# A minibinder against beta-lactamase from Helicobacter sp. MIT 01-3238

Target sequence: MLEKACNDKKDKEIQAATCNVLGGVYLKGKGIFGAGKGVYQNYKKAYEYFKKSCDEIEAQNSQFGCFHLGYLHAQGKGTRQNSYLAKEYYGKACDMGNQGACNIYKDMQ

Starting binder: MKEVEELIKKLPKKQRKKVKKLFKKIDKLGKKYGQTEEEIILIKFIVYQMYDAGDGDVDVNPNKTVKLAEKIIKYFKKQ

This is the structural model for those sequences.
């Protein structure tokens, strides 16, 4: 259900939102709401789903994918740590209206 | 479910009351469209992630959030 919705281009807002959920599930390494069943934590898969939301889907919810990419680049999770890419993705999320990302972007060097 | 309540506790305190109100609205939408409890929990997780982003400093528009939740509910009903 989630995977199909994340790939369904008919509604970009739904597509972005469901891709973000898949990213979050792999980021936490638990099933929905911490049941302990479902998937093992996989930062590379989390990165791929957030990147799809941020870079491939132009929707309001893409801001949250971009925010999470900033986080993953800053921490070196699922990708090599890179402060410049982290700042770039936080800035992209900020431009989309994510005020939390704006605050983080402003505090970065 | 209790699992949803535990997610709310992970949010910054200033966000918790706002998210609780949104979850109640999502419950009402789920009853209106006859969605399963599992589908409603999934939609609540989407909302949780929106408020979890930005370390709790995200200014998420509640009205746009409810509209998105309704679109997702309708999308799952068509499946």
């Amino acid at each position: 259900m989630l995977e199909k919705a994340c790939n369904d281009k008919k509604d970009k807002e739904i597509q972005a939102a469901t891709c973000n959920v898949l990213g979050g599930v792999y980021l936490k390494g638990k099933g929905i709401f911490g049941a302990g069943k479902g998937v093992y934590q996989n930062y590379k898969k989390a990165y791929e789903y957030f990147k799809k939301s941020c870079d491939e889907i132009e929707a309001q919810n893409s801001q949250f994918g971009c925010f999470h990419l900033g986080y993953l680049h800053a921490q070196g999770k699922g990708t090599r740590q890179n402060s410049y890419l982290a700042k770039e993705y936080y800035g992209k999320a900020c431009d989309m209206g994510n005020q939390g990302a704006c605050n983080i972007y402003k505090d970065m060097q | 479910m209790k699992e949803v309540e535990e997610l709310i506790k992970k949010l910054p305190k200033k966000q918790r009351k706002k998210v609780k109100k949104l979850f109640k609205k999502i419950d009402k939408l789920g009853k209106k469209y006859g969605q399963t409890e599992e589908e409603i929990i999934l939609i609540k997780f989407i909302v949780y992630q929106m408020y979890d982003a930005g370390d709790g400093d995200v200014d998420v528009n509640p009205n746009k959030t409810v509209k998105l939740a309704e679109k997702i509910i309708k999308y799952f009903k068509k499946q």

All the structures and binding effects here came from computer prediction, not from experiments at the bench.

## Helices 3 and 4 and the loop between them

We began with Ile41→Leu and Lys71→Phe in the binder, and predicted affinity fell sharply from that of the starting design. Ile41, in helix 3, had rested against target Phe33, while Lys71, in helix 4, had formed a salt bridge with target Asp11. The variant could not be placed reliably on the target. Trading a charge pair for an aromatic ring may have hurt, but neither change was tested alone.

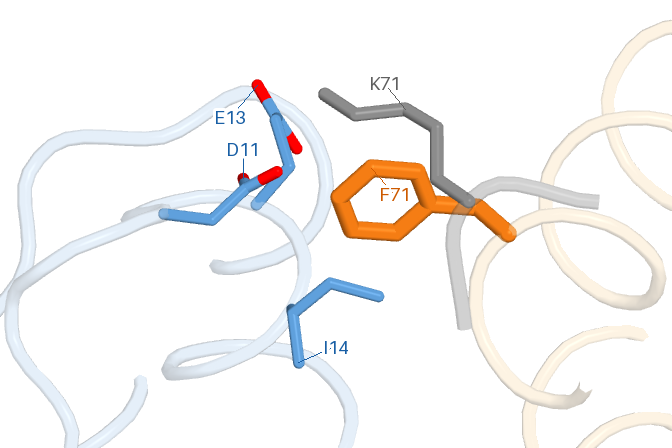
Binder Lys71→Phe is shown near target Asp11, Glu13 and Ile14, with the old side chain gray, the new one orange and the target's residues blue. These views use one predicted model apiece and draw its polar contacts as dashes; the text counts only contacts that most of the models share.

Asp57→Thr scored about level with the starting design in silico. This loop residue only grazed target Gln99, Gly100 and Asn103, and threonine did the same, so the negative charge seemed to matter little.

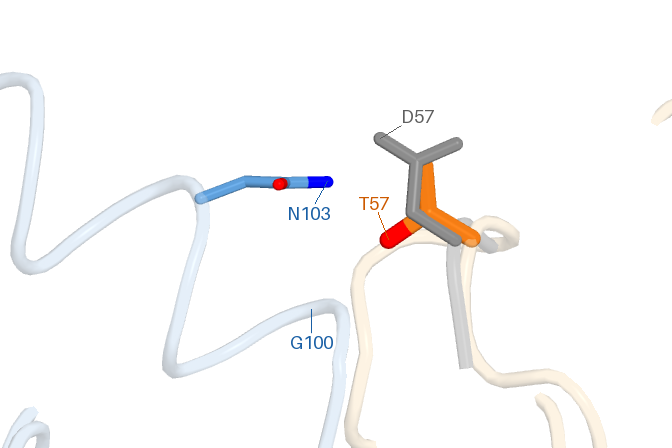
Binder Asp57→Thr is shown with target Gly100 and Asn103.

With Gln49→Asn, in helix 3, the modelled interaction held steady. The shorter amide kept the hydrogen bond to the backbone of target Asn20, and binder Asp52 picked up a salt bridge with target Lys28. That brought no clear benefit, and the starting design remained the current lead.

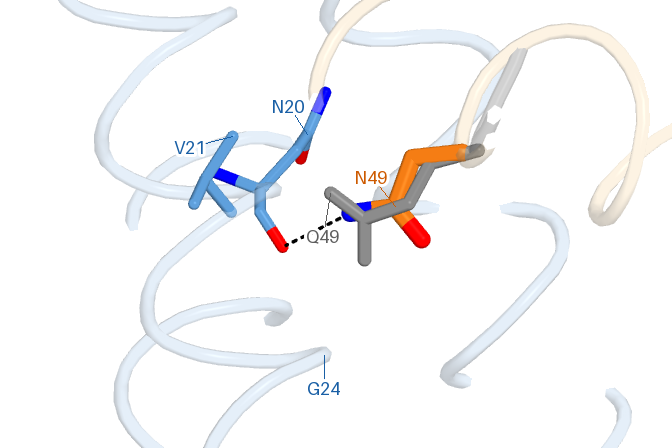
Binder Gln49→Asn is shown with target Asn20, Val21 and Gly24.

The helix 4 pair Lys71→Tyr and Tyr75→Gln underperformed in silico. Binder Tyr75 had lain against target Ala5, Asp8 and Ile14 and hydrogen-bonded to Asp8. This variant gave up both that ring and the charge facing target Asp11, and its position on the target became uncertain. Either loss could have been responsible.

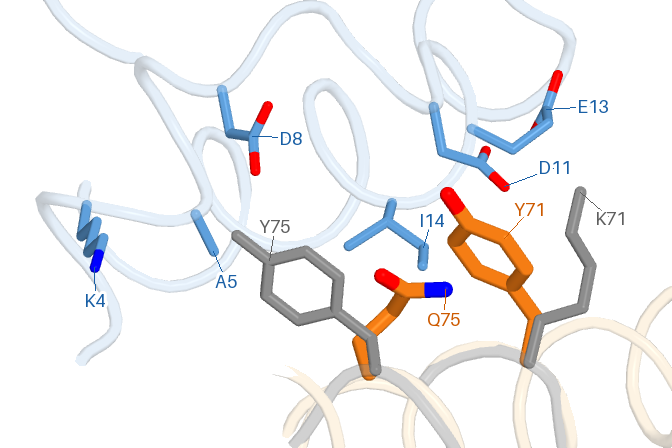
Binder Lys71→Tyr and Tyr75→Gln, overlaid on the earlier design's pose, are shown with target Lys4, Ala5, Asp8, Asp11, Glu13 and Ile14.

Glu39→Asp and Val60→Pro left predicted affinity essentially unchanged. In helix 3, Asp39 brushed target Met1, where glutamate had made no lasting contact. In the loop, proline lost valine's faint touch on target Phe64. Both positions lay at the fringe of the interface.

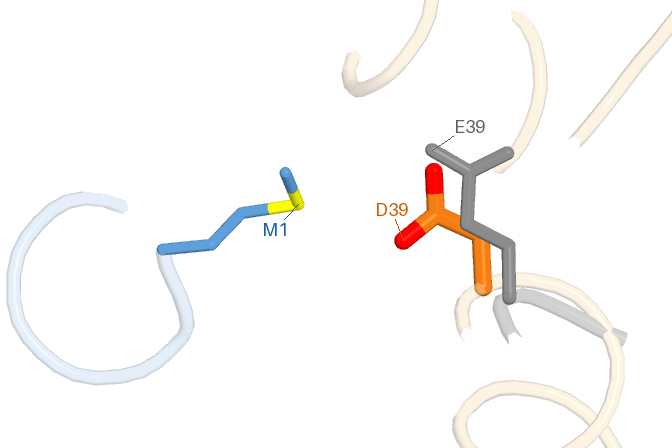
Binder Glu39→Asp is shown beside target Met1.

With Leu68→Ala and Lys71→Val, the modelled interaction got much weaker. Binder Leu68 had leaned on target Glu13, close to the salt bridge between binder Lys71 and target Asp11. No dependable bound structure emerged. Shortening both side chains may have left helix 4 with too little reach, and both residues also differ from the originals in how well they favor a helix.

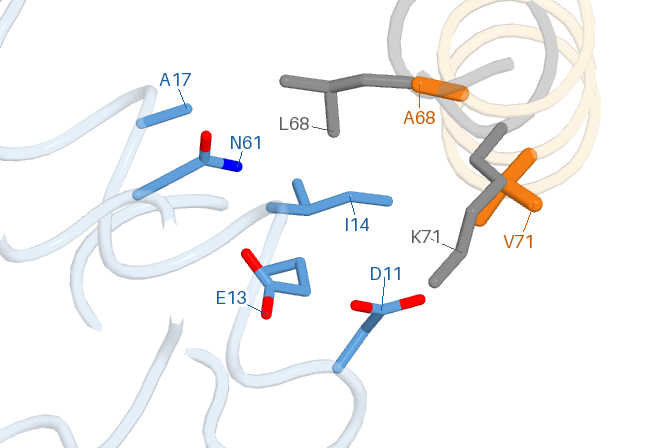
Binder Leu68→Ala and Lys71→Val are shown with target Asp11, Glu13, Ile14, Ala17 and Asn61.

## Helix 3 and the target loops at either end

Ile41→Met with Leu42→Thr performed on a par with the current lead in silico. Methionine only skimmed target Ile32 and Phe33, whereas isoleucine had sat firmly against Phe33. Threonine kept leucine's contact with target Leu2 and added Phe33. Binder Glu39 reached target Met1, while binder Glu3 and Leu7 let go of Phe33. The contacts were redistributed without an evident gain.

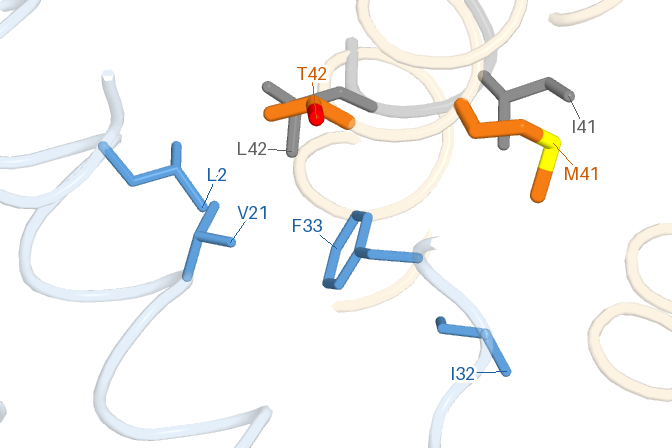
Binder Ile41→Met and Leu42→Thr are shown with target Leu2, Val21, Ile32 and Phe33.

Phe45→Asp and Gly54→Phe, both in helix 3, made little difference to predicted affinity. Binder Phe45 had covered target Val21 and Phe33. Aspartate instead lay along target Gly31, Ile32 and Phe33, accepting backbone hydrogen bonds from the last two. At position 54, where glycine had scarcely met the target, the new ring reached target Gln63, Phe64 and Asn98. Gains and losses may have cancelled, so this did not show that the ring at 45 was dispensable.

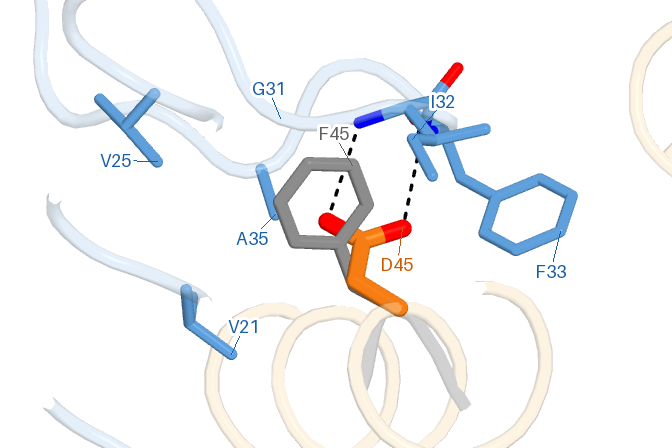
Binder Phe45→Asp is shown with target Val21, Val25, Gly31, Ile32, Phe33 and Ala35.

Asp57→Asn also matched the current lead in silico. The neutral amide retained just a glancing contact with target Gly100. Elsewhere, binder Glu3 met target Ile32 and binder Phe45 met target Val25, while binder Ile41 left target Phe33. As with threonine, removing this loop charge had no clear cost.

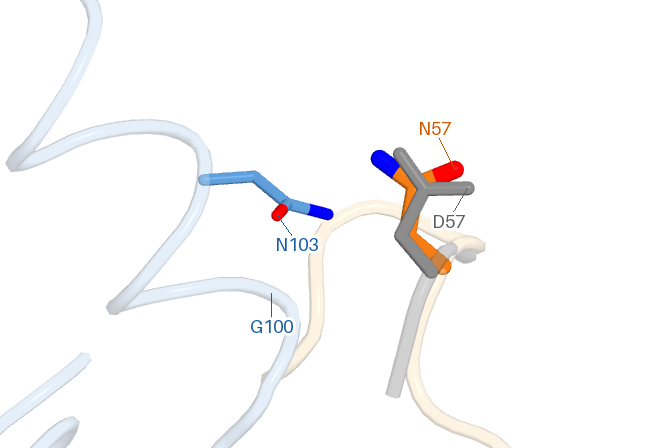
Binder Asp57→Asn is shown with target Gly100 and Asn103.

## The middle of helix 3

With Asp52→Glu and Asn61→Asp, predicted affinity rose, and the variant became the current lead. Binder Asp52 had had no stable partner, but glutamate, one methylene longer, formed a salt bridge with target Lys28 and a hydrogen bond with target His68. Loop position 61 made no consistent contact before or after. Binder Glu3 and Ile41 also gained target Ile32, and target Phe33 exchanged binder Glu3, Leu7 and Phe45 for Leu42. The longer reach of Glu52 was the likeliest explanation, although the two changes were never separated.

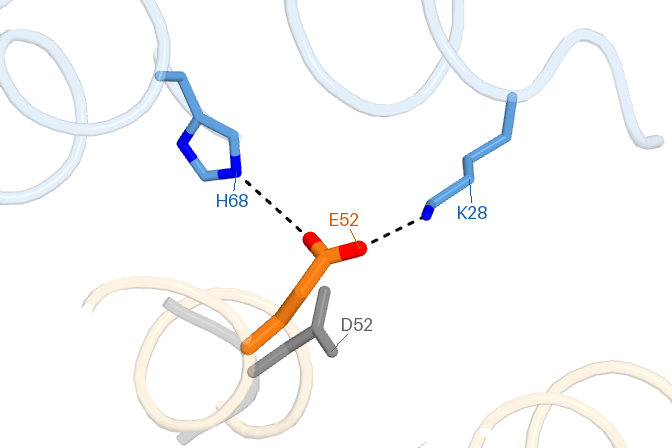
Binder Asp52→Glu is shown with target Lys28 and His68.

Ile46→Asn outperformed that design in silico and took over as the current lead. Isoleucine had offered only nonpolar contact with target Val21. Asparagine kept that contact and added a hydrogen bond to the backbone of target Ala17. Binder Gln49 settled against target Asn20, and binder Asp57 moved against target Gln99 while losing a backbone hydrogen bond to target Gly100. Because this change came alone, it earned the credit, probably by supplying a polar partner for a backbone group beside a hydrophobic patch.

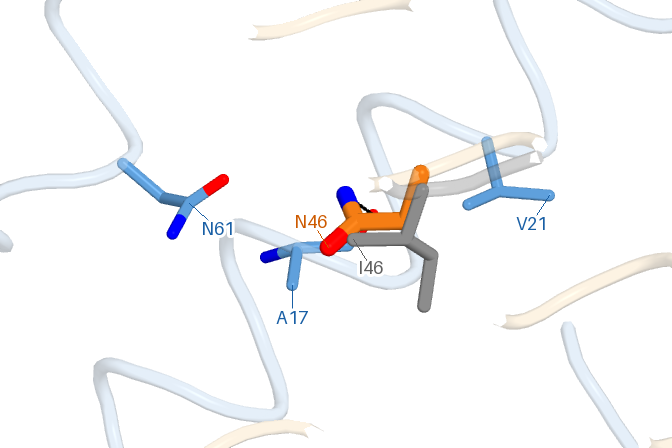
Binder Ile46→Asn is shown with target Ala17, Val21 and Asn61.

## The patches around target Ile14 and Phe33

Ile72→Leu, in helix 4, neither strengthened nor weakened the modelled interaction appreciably. Both isomers rested on target Ile14, and the binder's loop reshuffled its contacts around target Asn98 and Gln99. Aliphatic bulk seemed to count for more here than the position of the branch.

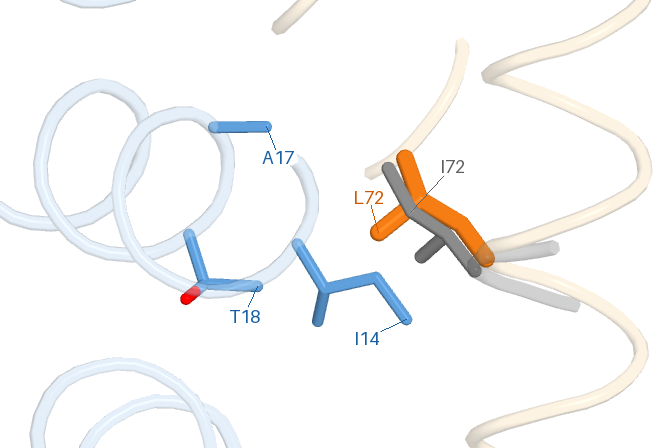
Binder Ile72→Leu is shown with target Ile14, Ala17 and Thr18.

Leu68→Tyr and Phe76→Tyr scored far below the current lead in silico. In helix 4, Leu68 had contacted target Glu13 and Phe76 had contacted target Met1, and the variant yielded no trustworthy arrangement on the target. A ring might have crowded position 68, or a hydroxyl might have been unwelcome beside the methionine. The pair could not tell us which.

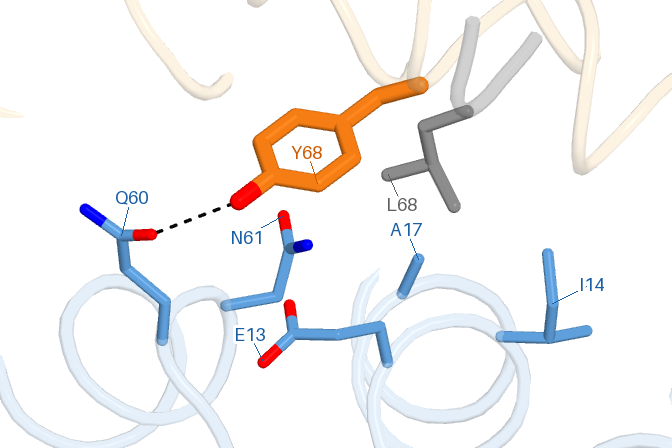
Binder Leu68→Tyr is shown with target Glu13, Ile14, Ala17, Gln60 and Asn61.

Phe45→Trp with Tyr75→Phe lowered predicted affinity. Tryptophan met the same target residues as phenylalanine had: Val21, Gly24, Lys28 and Ile32. Phe75 stayed against target Ala5, Asp8 and Ile14, but without a hydroxyl it could not hydrogen-bond to Asp8. Binder Gln49 also lost its contact with target Asn20 and its hydrogen bond to the target Val21 backbone. These polar losses plausibly explained the drop, though the blame could not be divided between the changes.

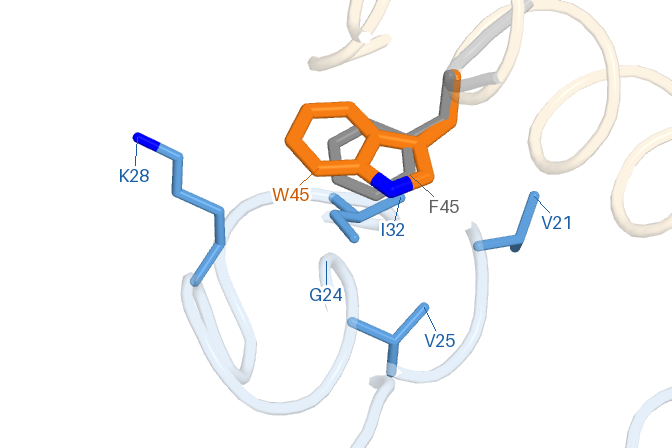
Binder Phe45→Trp is shown with target Val21, Gly24, Val25, Lys28 and Ile32.

With Ile8→Val and Leu42→Pro, the modelled interaction got stronger, and both changes were carried into a new current lead. Position 8, in helix 1, had no regular target contact with either residue. Pro42 touched target Leu2 and Phe33 just as leucine had, and binder Glu38 lost its contact with Phe33. The contacts did not explain the gain. A subtle shift in helix 3 or the binder's core was possible, but that remained a guess.

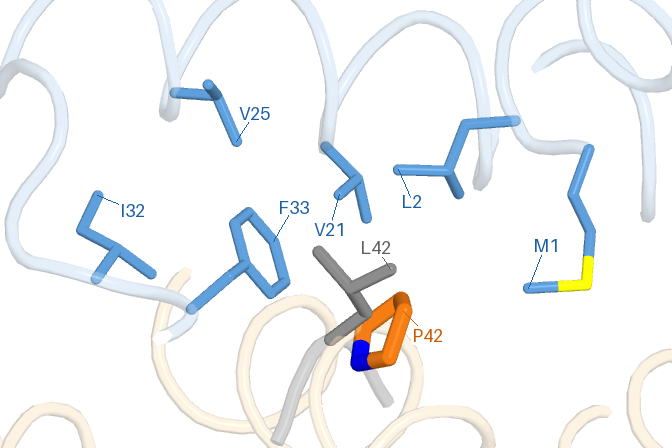
Binder Leu42→Pro is shown with target Met1, Leu2, Val21, Val25, Ile32 and Phe33.

## The surface around target Phe67 and Asn98

Ala53→Asp and Lys71→Glu left predicted affinity about where it was. In helix 3, alanine had nestled against target Phe64 and Phe67, its backbone hydrogen-bonding to target Asn98. Aspartate kept the Phe67 contact and turned to a hydrogen bond with target His68, while binder Asp59 gained contacts with target Asn98 and Gln99. Glu71 lost the salt bridge to target Asp11 and hardly reached target Ile14. That bridge was therefore not indispensable here, although the new contacts may have compensated for it.

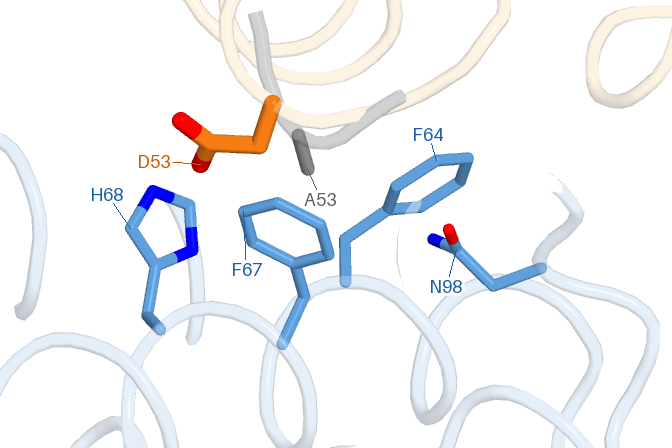
Binder Ala53→Asp is shown with target Phe64, Phe67, His68 and Asn98.

Asp59→Gly scored much like the current lead in silico and was not kept. The aspartate had made no persistent contact, and glycine only brushed target Gly97. This loop position apparently needed no side chain.

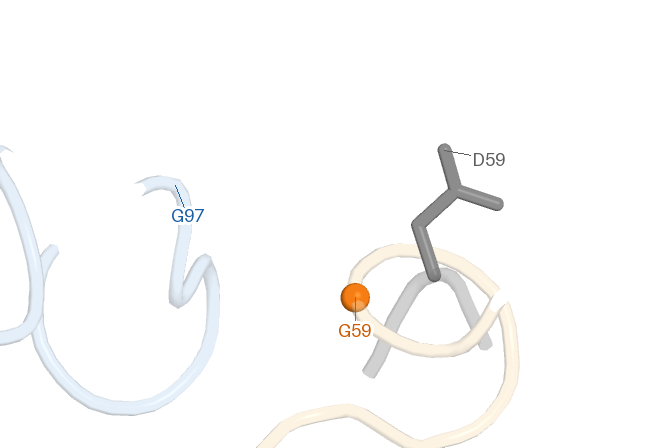
Binder Asp59→Gly is shown beside target Gly97.

## The interface as a whole

The best design carried Ile8→Val, Leu42→Pro, Ile46→Asn, Asp52→Glu and Asn61→Asp. It scored far above the starting design in silico, and its interface was predicted with confidence.

Final binder: MKEVEELVKKLPKKQRKKVKKLFKKIDKLGKKYGQTEEEIIPIKFNVYQMYEAGDGDVDVDPNKTVKLAEKIIKYFKKQ

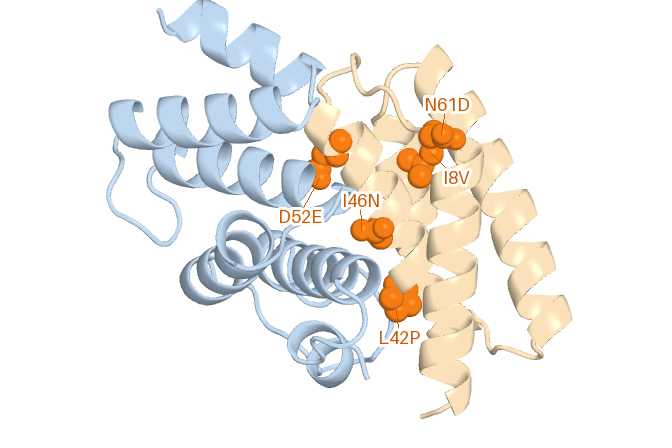
The whole final complex is shown with the target pale blue, the binder pale orange and the side chains that differ from the start as orange spheres.

So what did this target want? Along binder helix 3, the predictions favored nonpolar contacts interspersed with well-placed polar groups. Ile41, Pro42 and Phe45 covered the region of target Leu2, Val21, Ile32 and Phe33, while Met50 and Ala53 met target Phe64. The best-supported choice was a small amide at 46, which in the final model touched target Ala17 and Val21 and hydrogen-bonded to target Asn61. An amide at 49 served the target backbone at Asn20, and glutamate at 52 was long enough to reach both target Lys28 and His68.

On helix 4, the predictions favored keeping leucine at 68 and isoleucine or leucine at 72 against target Ile14, tyrosine at 75 with its hydroxyl toward target Asp8, and phenylalanine at 76 beside target Met1. Lysine at 71 paired with target Asp11, though glutamate was tolerated in one combination. Loop positions 57, 59 and 60 accepted the changes tried.

The changes to avoid, judging only from pairs, were a much smaller or an aromatic residue at 68, an uncharged aromatic or valine at 71, and loss of the tyrosine at 75. Every variant containing one of these was predicted to bind more weakly.